The starting design was an antibody Fv with no reliably predicted position on its target, a DUF551 domain-containing protein from an unclassified Acinetobacter. All structures and binding effects described here were computed rather than measured, and may be mistaken.

Target sequence: MEWKTIGDEKPKHDQECYVWTNGPSILIYDAEHNTFRECSGWSLQPADSTVWAEPPKPPDHMIKDK

Starting design: VH: QVQLQESGPGLVKPSETLSLTCTVSGGSISSSRYLWGWIRQPPGKGLEWIGSIYRTGSPKYNPSLKSRVTISVDTSKNQFSLKMNSMTAADTAVYYCARLADGPYDENNPQTSLYLDYWGQGTLVTVSS VL: QSALTQPPSVSGAPGQRVAISCTGSSANIGAGVGVHWYQQLPRTAPKLLIYGNNKRPSGVPDRFSGSQSGTSASLVITGLQPEDEADYFCQSWDLSLRAQVFGTGTKVTVL

In silico complex, binder last:
């Protein structure tokens, strides 16, 4: 897992991200509005210093019927 | 102008599954800007958030209800739905669908709670033998 | 016990000012994520009245105003009119419950 800042690299549209707030949160990035959304109740407009990472996926051989 | 309309049965027997559909017109569930939610209100009582869903099909649920709730989206029909298992008399309520929106953002407070800017008219669901 | 508490009722004569409190905690209103308000006329769906503490959607009269301080919020109606007779609910996000939370509701009666 590699952590980045928004200023250095932005996620892709609809990308699910780990975002560091006061601890990790899983948010969906909206590239059209530069906004991270938590679907149950809140959203965040990031600063260039906001830290995020792509969540790791298990290797394919550990995932059923893929 | 966005409009939301609930549809489904108004009477459900105890232990059965409630199934409701919300049809969205005048706007698109495929928009990345909004989320879509279900809220209920027992007669004469307050409001309870059931859950919400994003256009990608990623639902989130009220933890108090999570074990019996499924929310899904069908973008081709511009609809989203609620299923709630194991209904009891305590689940008798008016069920609303709604659109959730974010912002405005404050430079000192970049994190905001979502708000419900458009509501359906509601549908009464009674749980009775 | 509700995460957001409101008085059950308030009343005023036409033209008067009424205020509705919404008392929360550091986990919700005190976290600074914003408080929203809804008006529910009898036998109708709730309607967005105030969002982001103090913002009015298009079509909401400026006699409705909201504020937030500490762990509490307030909705103020000035120039009270008969059509303002309704139930009013506050709403926010609660970090501890990980849920959207609504206030207990306040019935406004116009005398």
């Amino acid at each position: 897992m590699e952590w980045k800042t928004i200023g250095d690299e932005k996620p892709k549209h609809d990308q699910e991200c780990y975002v560091w707030t006061n601890g990790p949160s899983i948010l969906i990035y909206d590239a059209e509005h530069n906004t991270f959304r938590e679907c149950s109740g809140w959203s965040l407009q990031p600063a260039d210093s906001t830290v995020w990472a792509e969540p790791p996926k298990p290797p394919d051989h550990m995932i059923k019927d893929k | 102008q966005v409009q939301l309309q609930e549809s489904g049965p108004g009477l459900v027997k105890p232990s059965e599954t409630l199934s409701l559909t919300c049809t969205v017109s005048g706007g698109s569930i495929s928009s990345s800007r909004y989320l879509w939610g279900w809220i209920r209100q027992p007669p004469g009582k307050g409001l309870e958030w059931i859950g919400s869903i994003y256009r990608t099909g990623s639902p989130k649920y009220n933890p108090s209800l999570k074990s019996r709730v499924t929310i899904s989206v069908d973008t081709s029909k511009n609809q989203f739905s609620l299923k709630m298992n194991s209904m009891t008399a305590a689940d008798t309520a008016v069920y609303y669908c709604a659109r959730l929106a974010d912002g405005p953002y404050d430079e000192n407070n970049p994190q905001t709670s979502l708000y419900l800017d458009y509501w359906g008219q509601g549908t009464l669901v009674t749980v009775s033998s | 016990q509700s995460a957001l508490t409101q008085p059950p009722s308030v009343s005023g004569a036409p033209g008067q000012r009424v205020a509705i409190s919404c008392t929360g905690s550091s986990a919700n209103i005190g976290a600074g994520v914003g408080v929203h308000w809804y008006q529910q006329l009898p036998r109708t769906a709730p309607k967005l009245l105030i969002y982001g503490n103090n913002k009015r959607p298009s079509g909401v009269p400026d006699r409705f105003s909201g504020s937030q301080s500490g762990t509490s919020a307030s909705l103020v109606i000035t120039g009270l009119q008969p059509e303002d007779e309704a139930d009013y609910f506050c709403q926010s996000w609660d970090l501890s419950l990980r849920a959207q939370v609504f206030g207990t509701g306040t019935k406004v009666t116009v005398l």

Binder residues carry the prefix H: (heavy chain) or L: (light chain), and residues without a prefix belong to the target. Numbering runs sequentially along each chain and follows no antibody scheme. Each mutant was made from, and compared with, the best design up to that point, called the baseline.

Introduced into the starting design, H:Asp102→Leu in CDR-H3 was a setback for predicted binding. The change replaced a carboxylate with a hydrophobic group of similar size. Neither version could be placed on the target with confidence, so no contact explained the result, and the aspartate stayed.

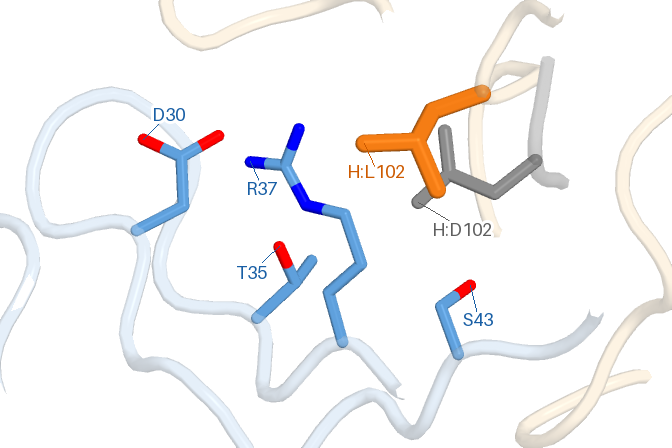
H:Asp102→Leu, with the old side chain in gray, the new one in orange, and target residues Asp30, Thr35, Arg37 and Ser43 in blue. Each close-up shows one of several predicted models, with close polar atoms joined by dashes; the text follows the consensus of the predictions, so the two can differ.

The mutant L:Trp93→Met, in CDR-L3, was predicted to be strongly affinity-enhancing and became the baseline. The Fv now adopted a defined pose, with the methionine lying against Ser40 and Trp42. A slim, flexible side chain may have settled there more easily than a rigid indole, although the uncertain starting pose allowed no comparison of contacts.

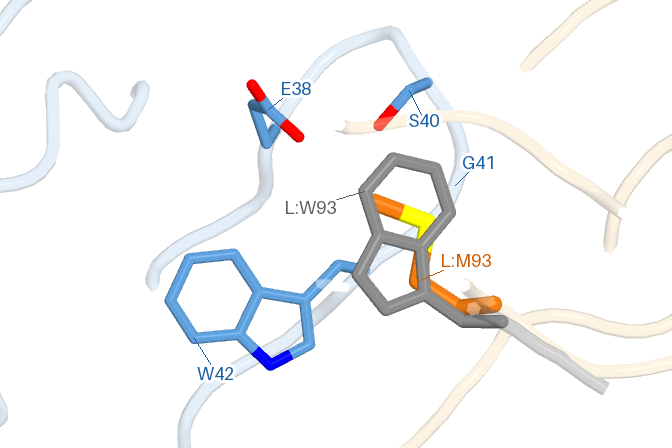
L:Trp93→Met, shown with target residues Glu38, Ser40, Gly41 and Trp42.

H:Leu114→Asn, in CDR-H3, was expected to strengthen the complex and was carried forward. The leucine had rested on Gly41 and Trp42, with a main-chain hydrogen bond to Gly41. Asparagine preserved the Gly41 interactions and exchanged the Trp42 contact for a hydrogen bond to Ser43, suggesting that an amide suited this partly polar strand. Elsewhere, H:Thr112 lost a hydrogen bond to Ser43, H:Ser32 gained one to His33, and H:Tyr105 reached Leu44.

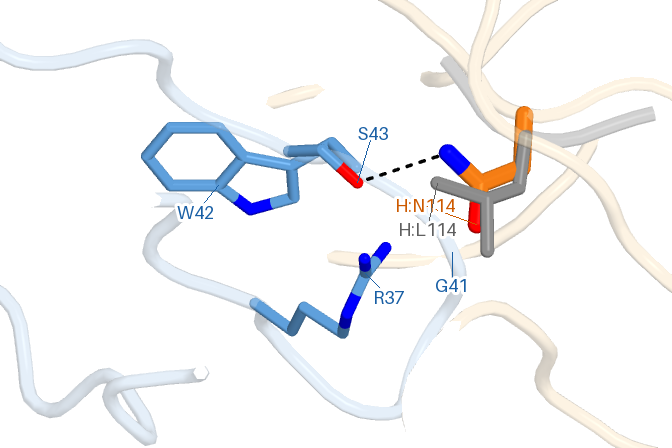
H:Leu114→Asn, shown with target residues Arg37, Gly41, Trp42 and Ser43.

Relative to the baseline, H:Tyr54→Glu in CDR-H2 was predicted to bind far worse and was dropped. The tyrosine had hydrogen-bonded to Asp14 and leaned on Ile28 and Arg37, whereas glutamate only grazed Ile28 and Cys39. Other losses included the salt bridge from H:Asp102 to Arg37, although L:Arg98 gained one to Glu38. Removing the ring and bringing a negative charge toward Asp14 probably both contributed.

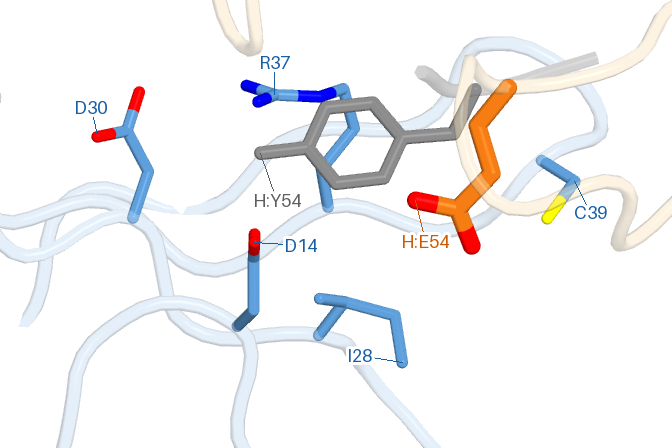
H:Tyr54→Glu, shown with target residues Asp14, Ile28, Asp30, Arg37 and Cys39.

With H:Thr112→Gln in CDR-H3, computed binding held about steady, and the baseline stood. Both residues formed the same backbone-to-backbone hydrogen bond with Ser43, an interaction that need not depend on the side chain. Nearby gains and losses apparently balanced: H:Asp102 met Ser43, H:Asn114 traded its Ser43 hydrogen bond for contact with Trp42, and H:Tyr105 and H:Pro110 left Leu44.

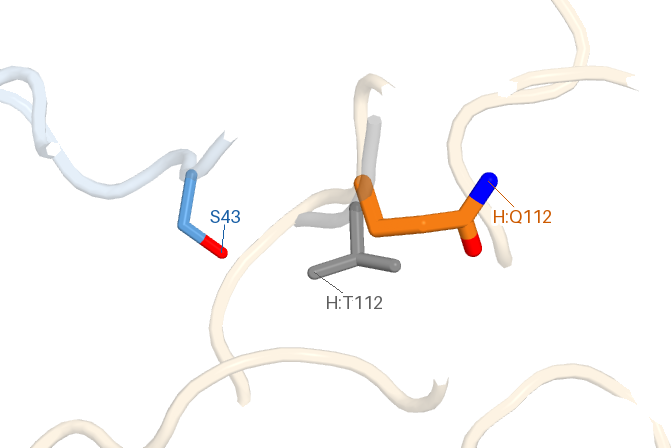
H:Thr112→Gln, shown with target residue Ser43.

The paired changes H:Ser58→His in CDR-H2 and H:Thr112→Ser in CDR-H3 seemed not to matter for predicted binding and were not kept. Histidine packed against Ile28, which the original serine had only brushed. H:Ser112 retained the main-chain bond to Ser43 and added a further hydrogen bond to it. H:Tyr105 also bonded to Ser43 while H:Asn114 ceased to, so the polar contacts were rearranged without evident benefit.

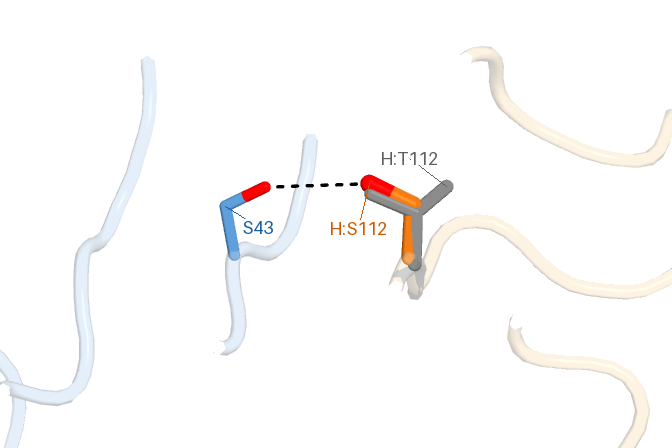
H:Thr112→Ser, shown with target residue Ser43.

Introduced into CDR-H2, H:Ser52→Gly was a roughly neutral change for modelled binding, and serine was retained. Its hydroxyl had hydrogen-bonded to the backbone of Cys39, a residue that glycine scarcely reached. H:Ser32 also lost its bond to His33. Either these bonds contributed little, or they were offset as H:Tyr54 packed against Asp14 and L:Arg98 paired with Glu38.

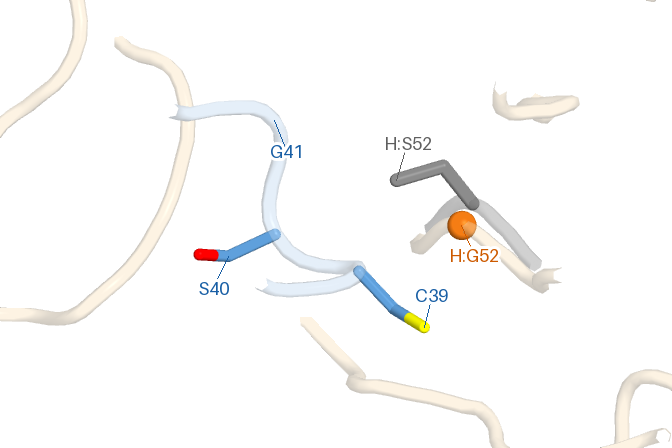
H:Ser52→Gly, shown with target residues Cys39, Ser40 and Gly41.

The mutant H:Ser32→Glu, in CDR-H1, was computed to be affinity-lowering and was set aside. Serine had made hydrogen bonds to Asp30, Glu32 and His33, and through its backbone to Arg37. Glutamate made no lasting contact with the target. A longer, negatively charged side chain was presumably unwelcome beside the target's carboxylates, and gains elsewhere at Glu38 and Gly41 did not compensate.

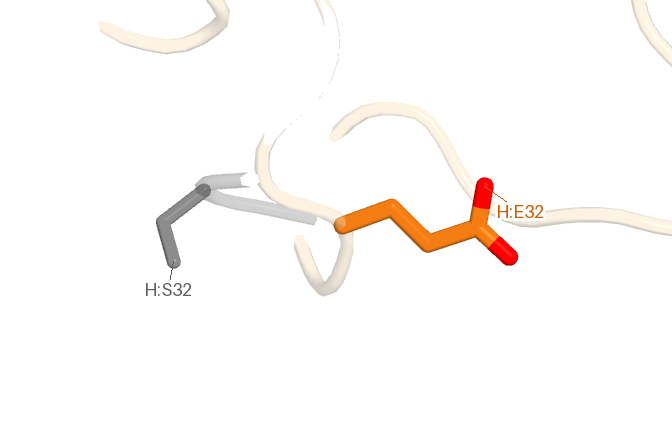
H:Ser32→Glu, with the old binder laid onto the new pose and no target residue near enough to be drawn.

Together, H:Ser32→Phe and H:Ser52→Leu were expected to weaken the complex greatly, and neither was kept. The serines had bonded to the patch around Asp30 and to the Cys39 backbone, respectively. With bulky hydrophobic groups in place of both hydroxyls, the Fv no longer had a dependable pose. Crowding and lost hydrogen bonds were plausible causes, but this mutant could not apportion the effect between the sites.

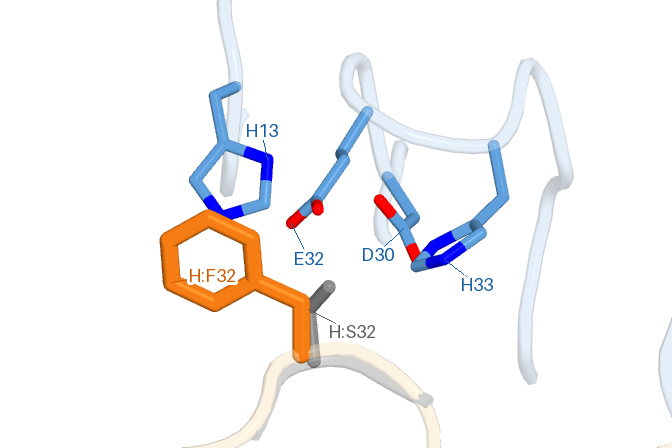
H:Ser32→Phe, shown with target residues His13, Asp30, Glu32 and His33.

Compared with the baseline, the mutant combining H:Pro59→Ser in CDR-H2 with H:Tyr105→Phe in CDR-H3 was predicted to bind better, and both changes were carried forward. The direct contacts did not explain why. H:Ser59 remained at the fringe of Cys39, and phenylalanine covered Ser43, Leu44 and Gln45 as tyrosine had. H:Tyr54 gained packing against Asp14, while H:Ser52 lost its bond to Cys39. Removing the proline may have let CDR-H2 adjust, but neither change was tested alone.

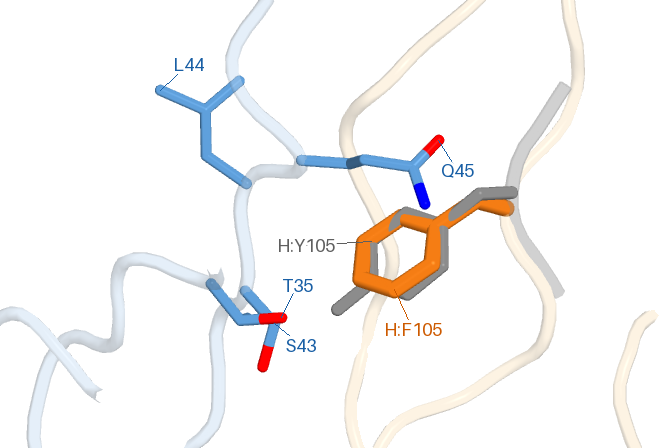
H:Tyr105→Phe, shown with target residues Thr35, Ser43, Leu44 and Gln45.

For L:Arg98→Trp in CDR-L3, predicted binding was essentially steady, and arginine remained. In this baseline it formed a salt bridge with Glu38. Tryptophan instead lay against Glu38 and Trp42 and hydrogen-bonded through its backbone to Ser40, while H:Ser52 recovered its bond to Cys39. The new packing and hydrogen bonds appeared to be worth about as much as the charge pair.

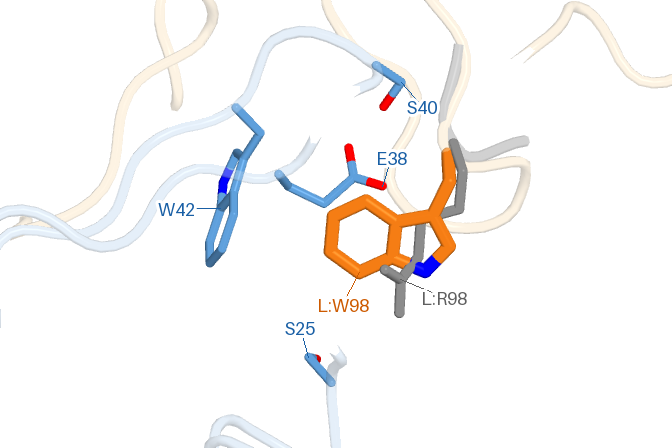
L:Arg98→Trp, shown with target residues Ser25, Glu38, Ser40 and Trp42.

H:Phe105→Leu seemed to make little difference to computed binding and was not adopted. Leucine covered the same stretch, Ser43 to Gln45, suggesting that hydrophobic bulk was sufficient here without an aromatic ring. Around it, H:Pro110 and H:Gln111 lost packing contacts while H:Leu35 and L:Arg98 gained them.

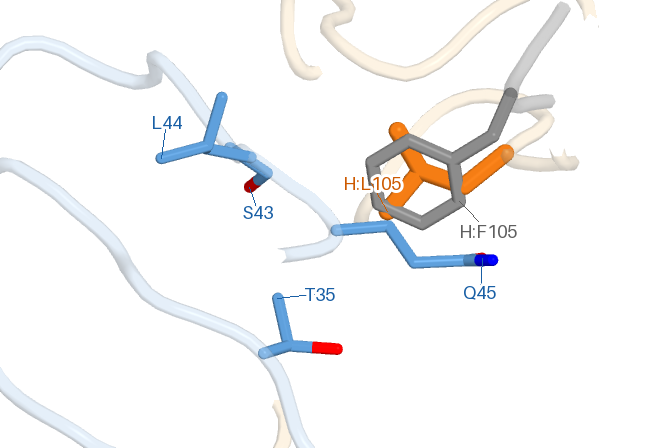
H:Phe105→Leu, shown with target residues Thr35, Ser43, Leu44 and Gln45.

Introduced on its own, H:Ser52→Leu was a setback for predicted binding and was discarded. Leucine pressed against Cys39 and Ser40, where serine had only skimmed Cys39. However, the framework residue H:Trp49 lost its contact with Ser40, and H:Lys60 lost its salt bridge to Glu38. Since glycine had been tolerated, the likely problem was size, with leucine making contacts at its neighbours' expense.

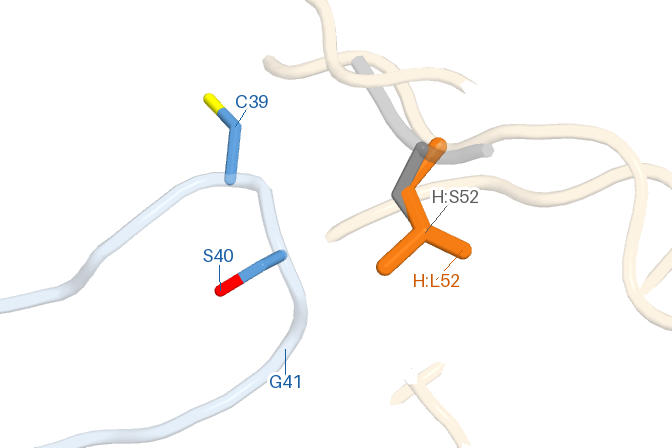
H:Ser52→Leu, shown with target residues Cys39, Ser40 and Gly41.

The mutant carrying H:Thr56→Lys in CDR-H2 and the reversion L:Met93→Trp was modelled as broadly affinity-preserving and did not replace the baseline. Lysine touched Asp14 as threonine had, without forming a salt bridge. Tryptophan kept methionine's contacts with Ser40 and Trp42 and added a hydrogen bond to Ser40, while the bonds from H:Ser32 to Asp30 and from H:Arg55 to His13 disappeared. Tryptophan could evidently fit in this setting, so methionine's earlier advantage was unlikely to reflect size alone. The intervening changes or the accompanying lysine may have compensated.

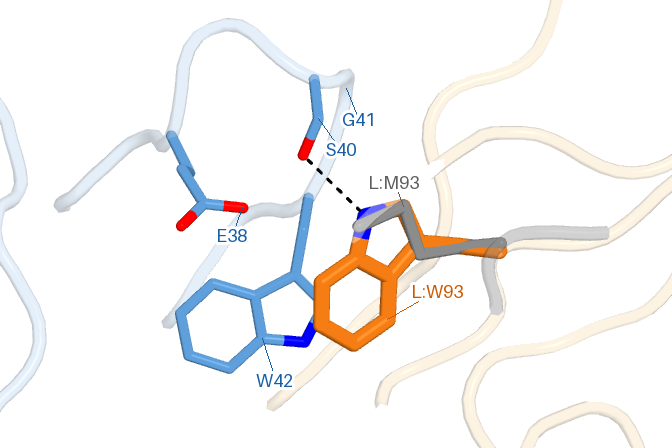
L:Met93→Trp, shown with target residues Glu38, Ser40, Gly41 and Trp42.

H:Ser59→Thr was expected to leave the complex about as stable as before, and serine stayed. Both residues made only glancing contact with Cys39, so the added methyl group apparently had little to engage. In CDR-H3, H:Gln111 gained packing against Leu44 and H:Thr112 lost packing against Ser43.

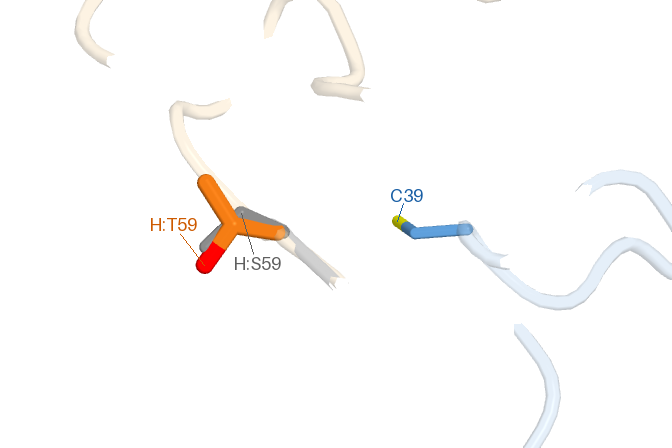
H:Ser59→Thr, shown with target residue Cys39.

Against the baseline, the CDR-L3 pair L:Arg98→Ile and L:Gln100→Tyr was predicted to bind worse and was rejected. Isoleucine gave up the Glu38 salt bridge and, unlike tryptophan earlier, supplied almost no packing in return. Tyrosine rested on Gly41 but lacked glutamine's hydrogen bonds to the backbone of Ser40 and Gly41. H:Gln111 also lost its hydrogen bond to Trp42. The missing polar interactions probably accounted for the decline, though the share of each change was unresolved.

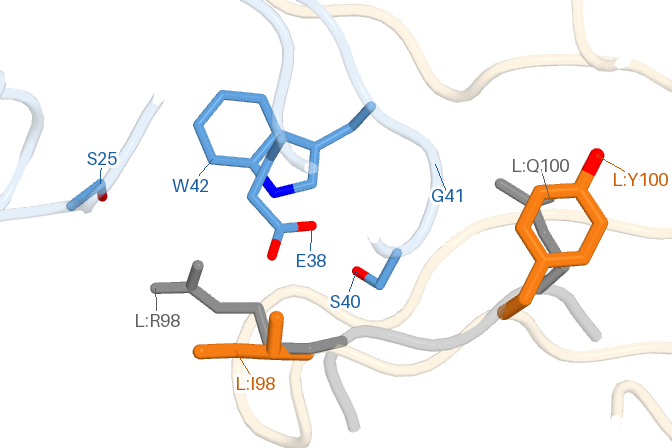
L:Arg98→Ile and L:Gln100→Tyr, shown with target residues Ser25, Glu38, Ser40, Gly41 and Trp42.

With H:Ser52→Ala, modelled binding stayed about level, leaving the baseline in place. Alanine, like serine, made only marginal contact with Cys39. H:Trp49 lost its contact with Ser40, as in the leucine mutant, but the H:Lys60 salt bridge survived. This supported a preference for small residues here and suggested that losing the H:Trp49 contact alone cost little.

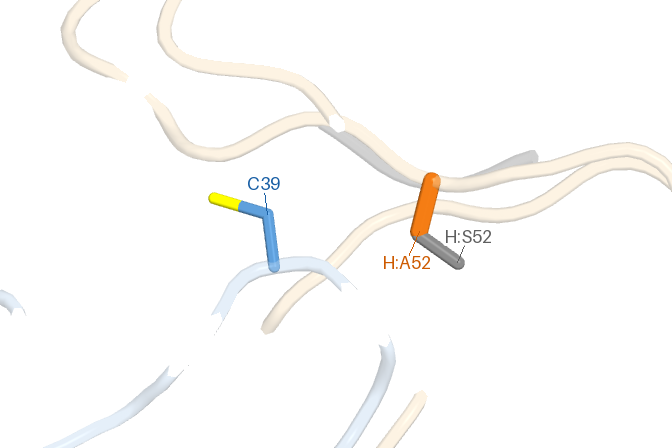
H:Ser52→Ala, shown with target residue Cys39.

H:Gln111→Phe, in CDR-H3, seemed neither to help nor to hurt predicted binding and was not kept. Glutamine had both packed against Trp42 and hydrogen-bonded to it. Phenylalanine could not make that bond but spanned Trp42 and Leu44, in what appeared to be an even exchange of polar for hydrophobic contact.

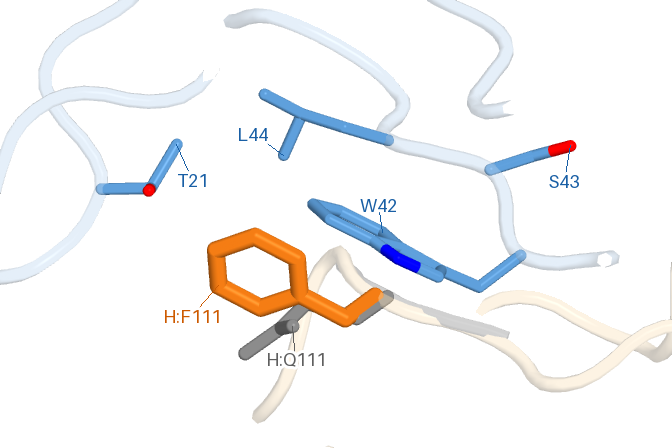
H:Gln111→Phe, shown with target residues Thr21, Trp42, Ser43 and Leu44.

The best design overall carried L:Trp93→Met, H:Leu114→Asn, H:Pro59→Ser and H:Tyr105→Phe. It was predicted to bind far better than the starting design, and its interface was modelled with moderate confidence.

Final design: VH: QVQLQESGPGLVKPSETLSLTCTVSGGSISSSRYLWGWIRQPPGKGLEWIGSIYRTGSSKYNPSLKSRVTISVDTSKNQFSLKMNSMTAADTAVYYCARLADGPFDENNPQTSNYLDYWGQGTLVTVSS VL: QSALTQPPSVSGAPGQRVAISCTGSSANIGAGVGVHWYQQLPRTAPKLLIYGNNKRPSGVPDRFSGSQSGTSASLVITGLQPEDEADYFCQSMDLSLRAQVFGTGTKVTVL

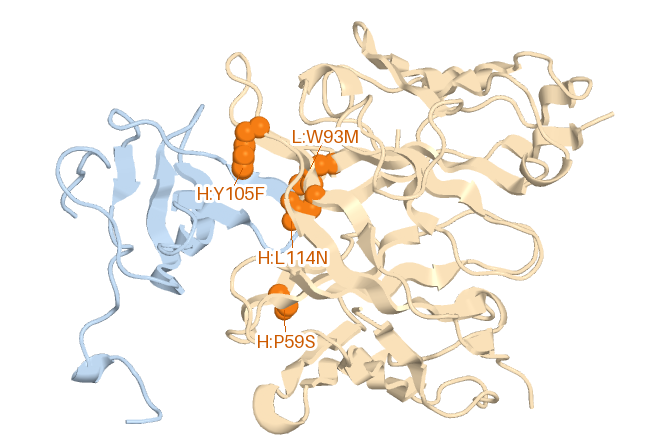
The whole final complex, with the target in pale blue, the binder in pale orange and the side chains that differ from the start as orange spheres.

Taken together, the predictions favored a binder that followed the target from Ser40 to Gln45 with both hydrogen bonds and hydrophobic packing. The backbones of H:Pro110, H:Thr112 and H:Asn114 paired with those of Gln45, Ser43 and Gly41, while the amides of H:Asn114 and L:Gln100 added hydrogen bonds. Phenylalanine or leucine served at H:105, and glutamine or phenylalanine at H:111. Methionine at L:93, against Ser40 and Trp42, brought the largest predicted gain, although tryptophan was tolerated in a later combination.

Beside this segment, the predictions favored a small hydrogen-bonding residue at H:32, facing Asp30 and Glu32, and tyrosine at H:54, against Asp14 and Ile28. Complementary charges completed the site, pairing H:Arg55 with Asp14, H:Asp102 with Arg37, and H:Lys60 and L:Arg98 with Glu38, although tryptophan could stand in at L:98. The changes to avoid, on the computed evidence, were glutamate at H:32 or H:54, leucine at H:102, a bulky residue at H:52, and the joint removal of the polar contacts at L:98 and L:100.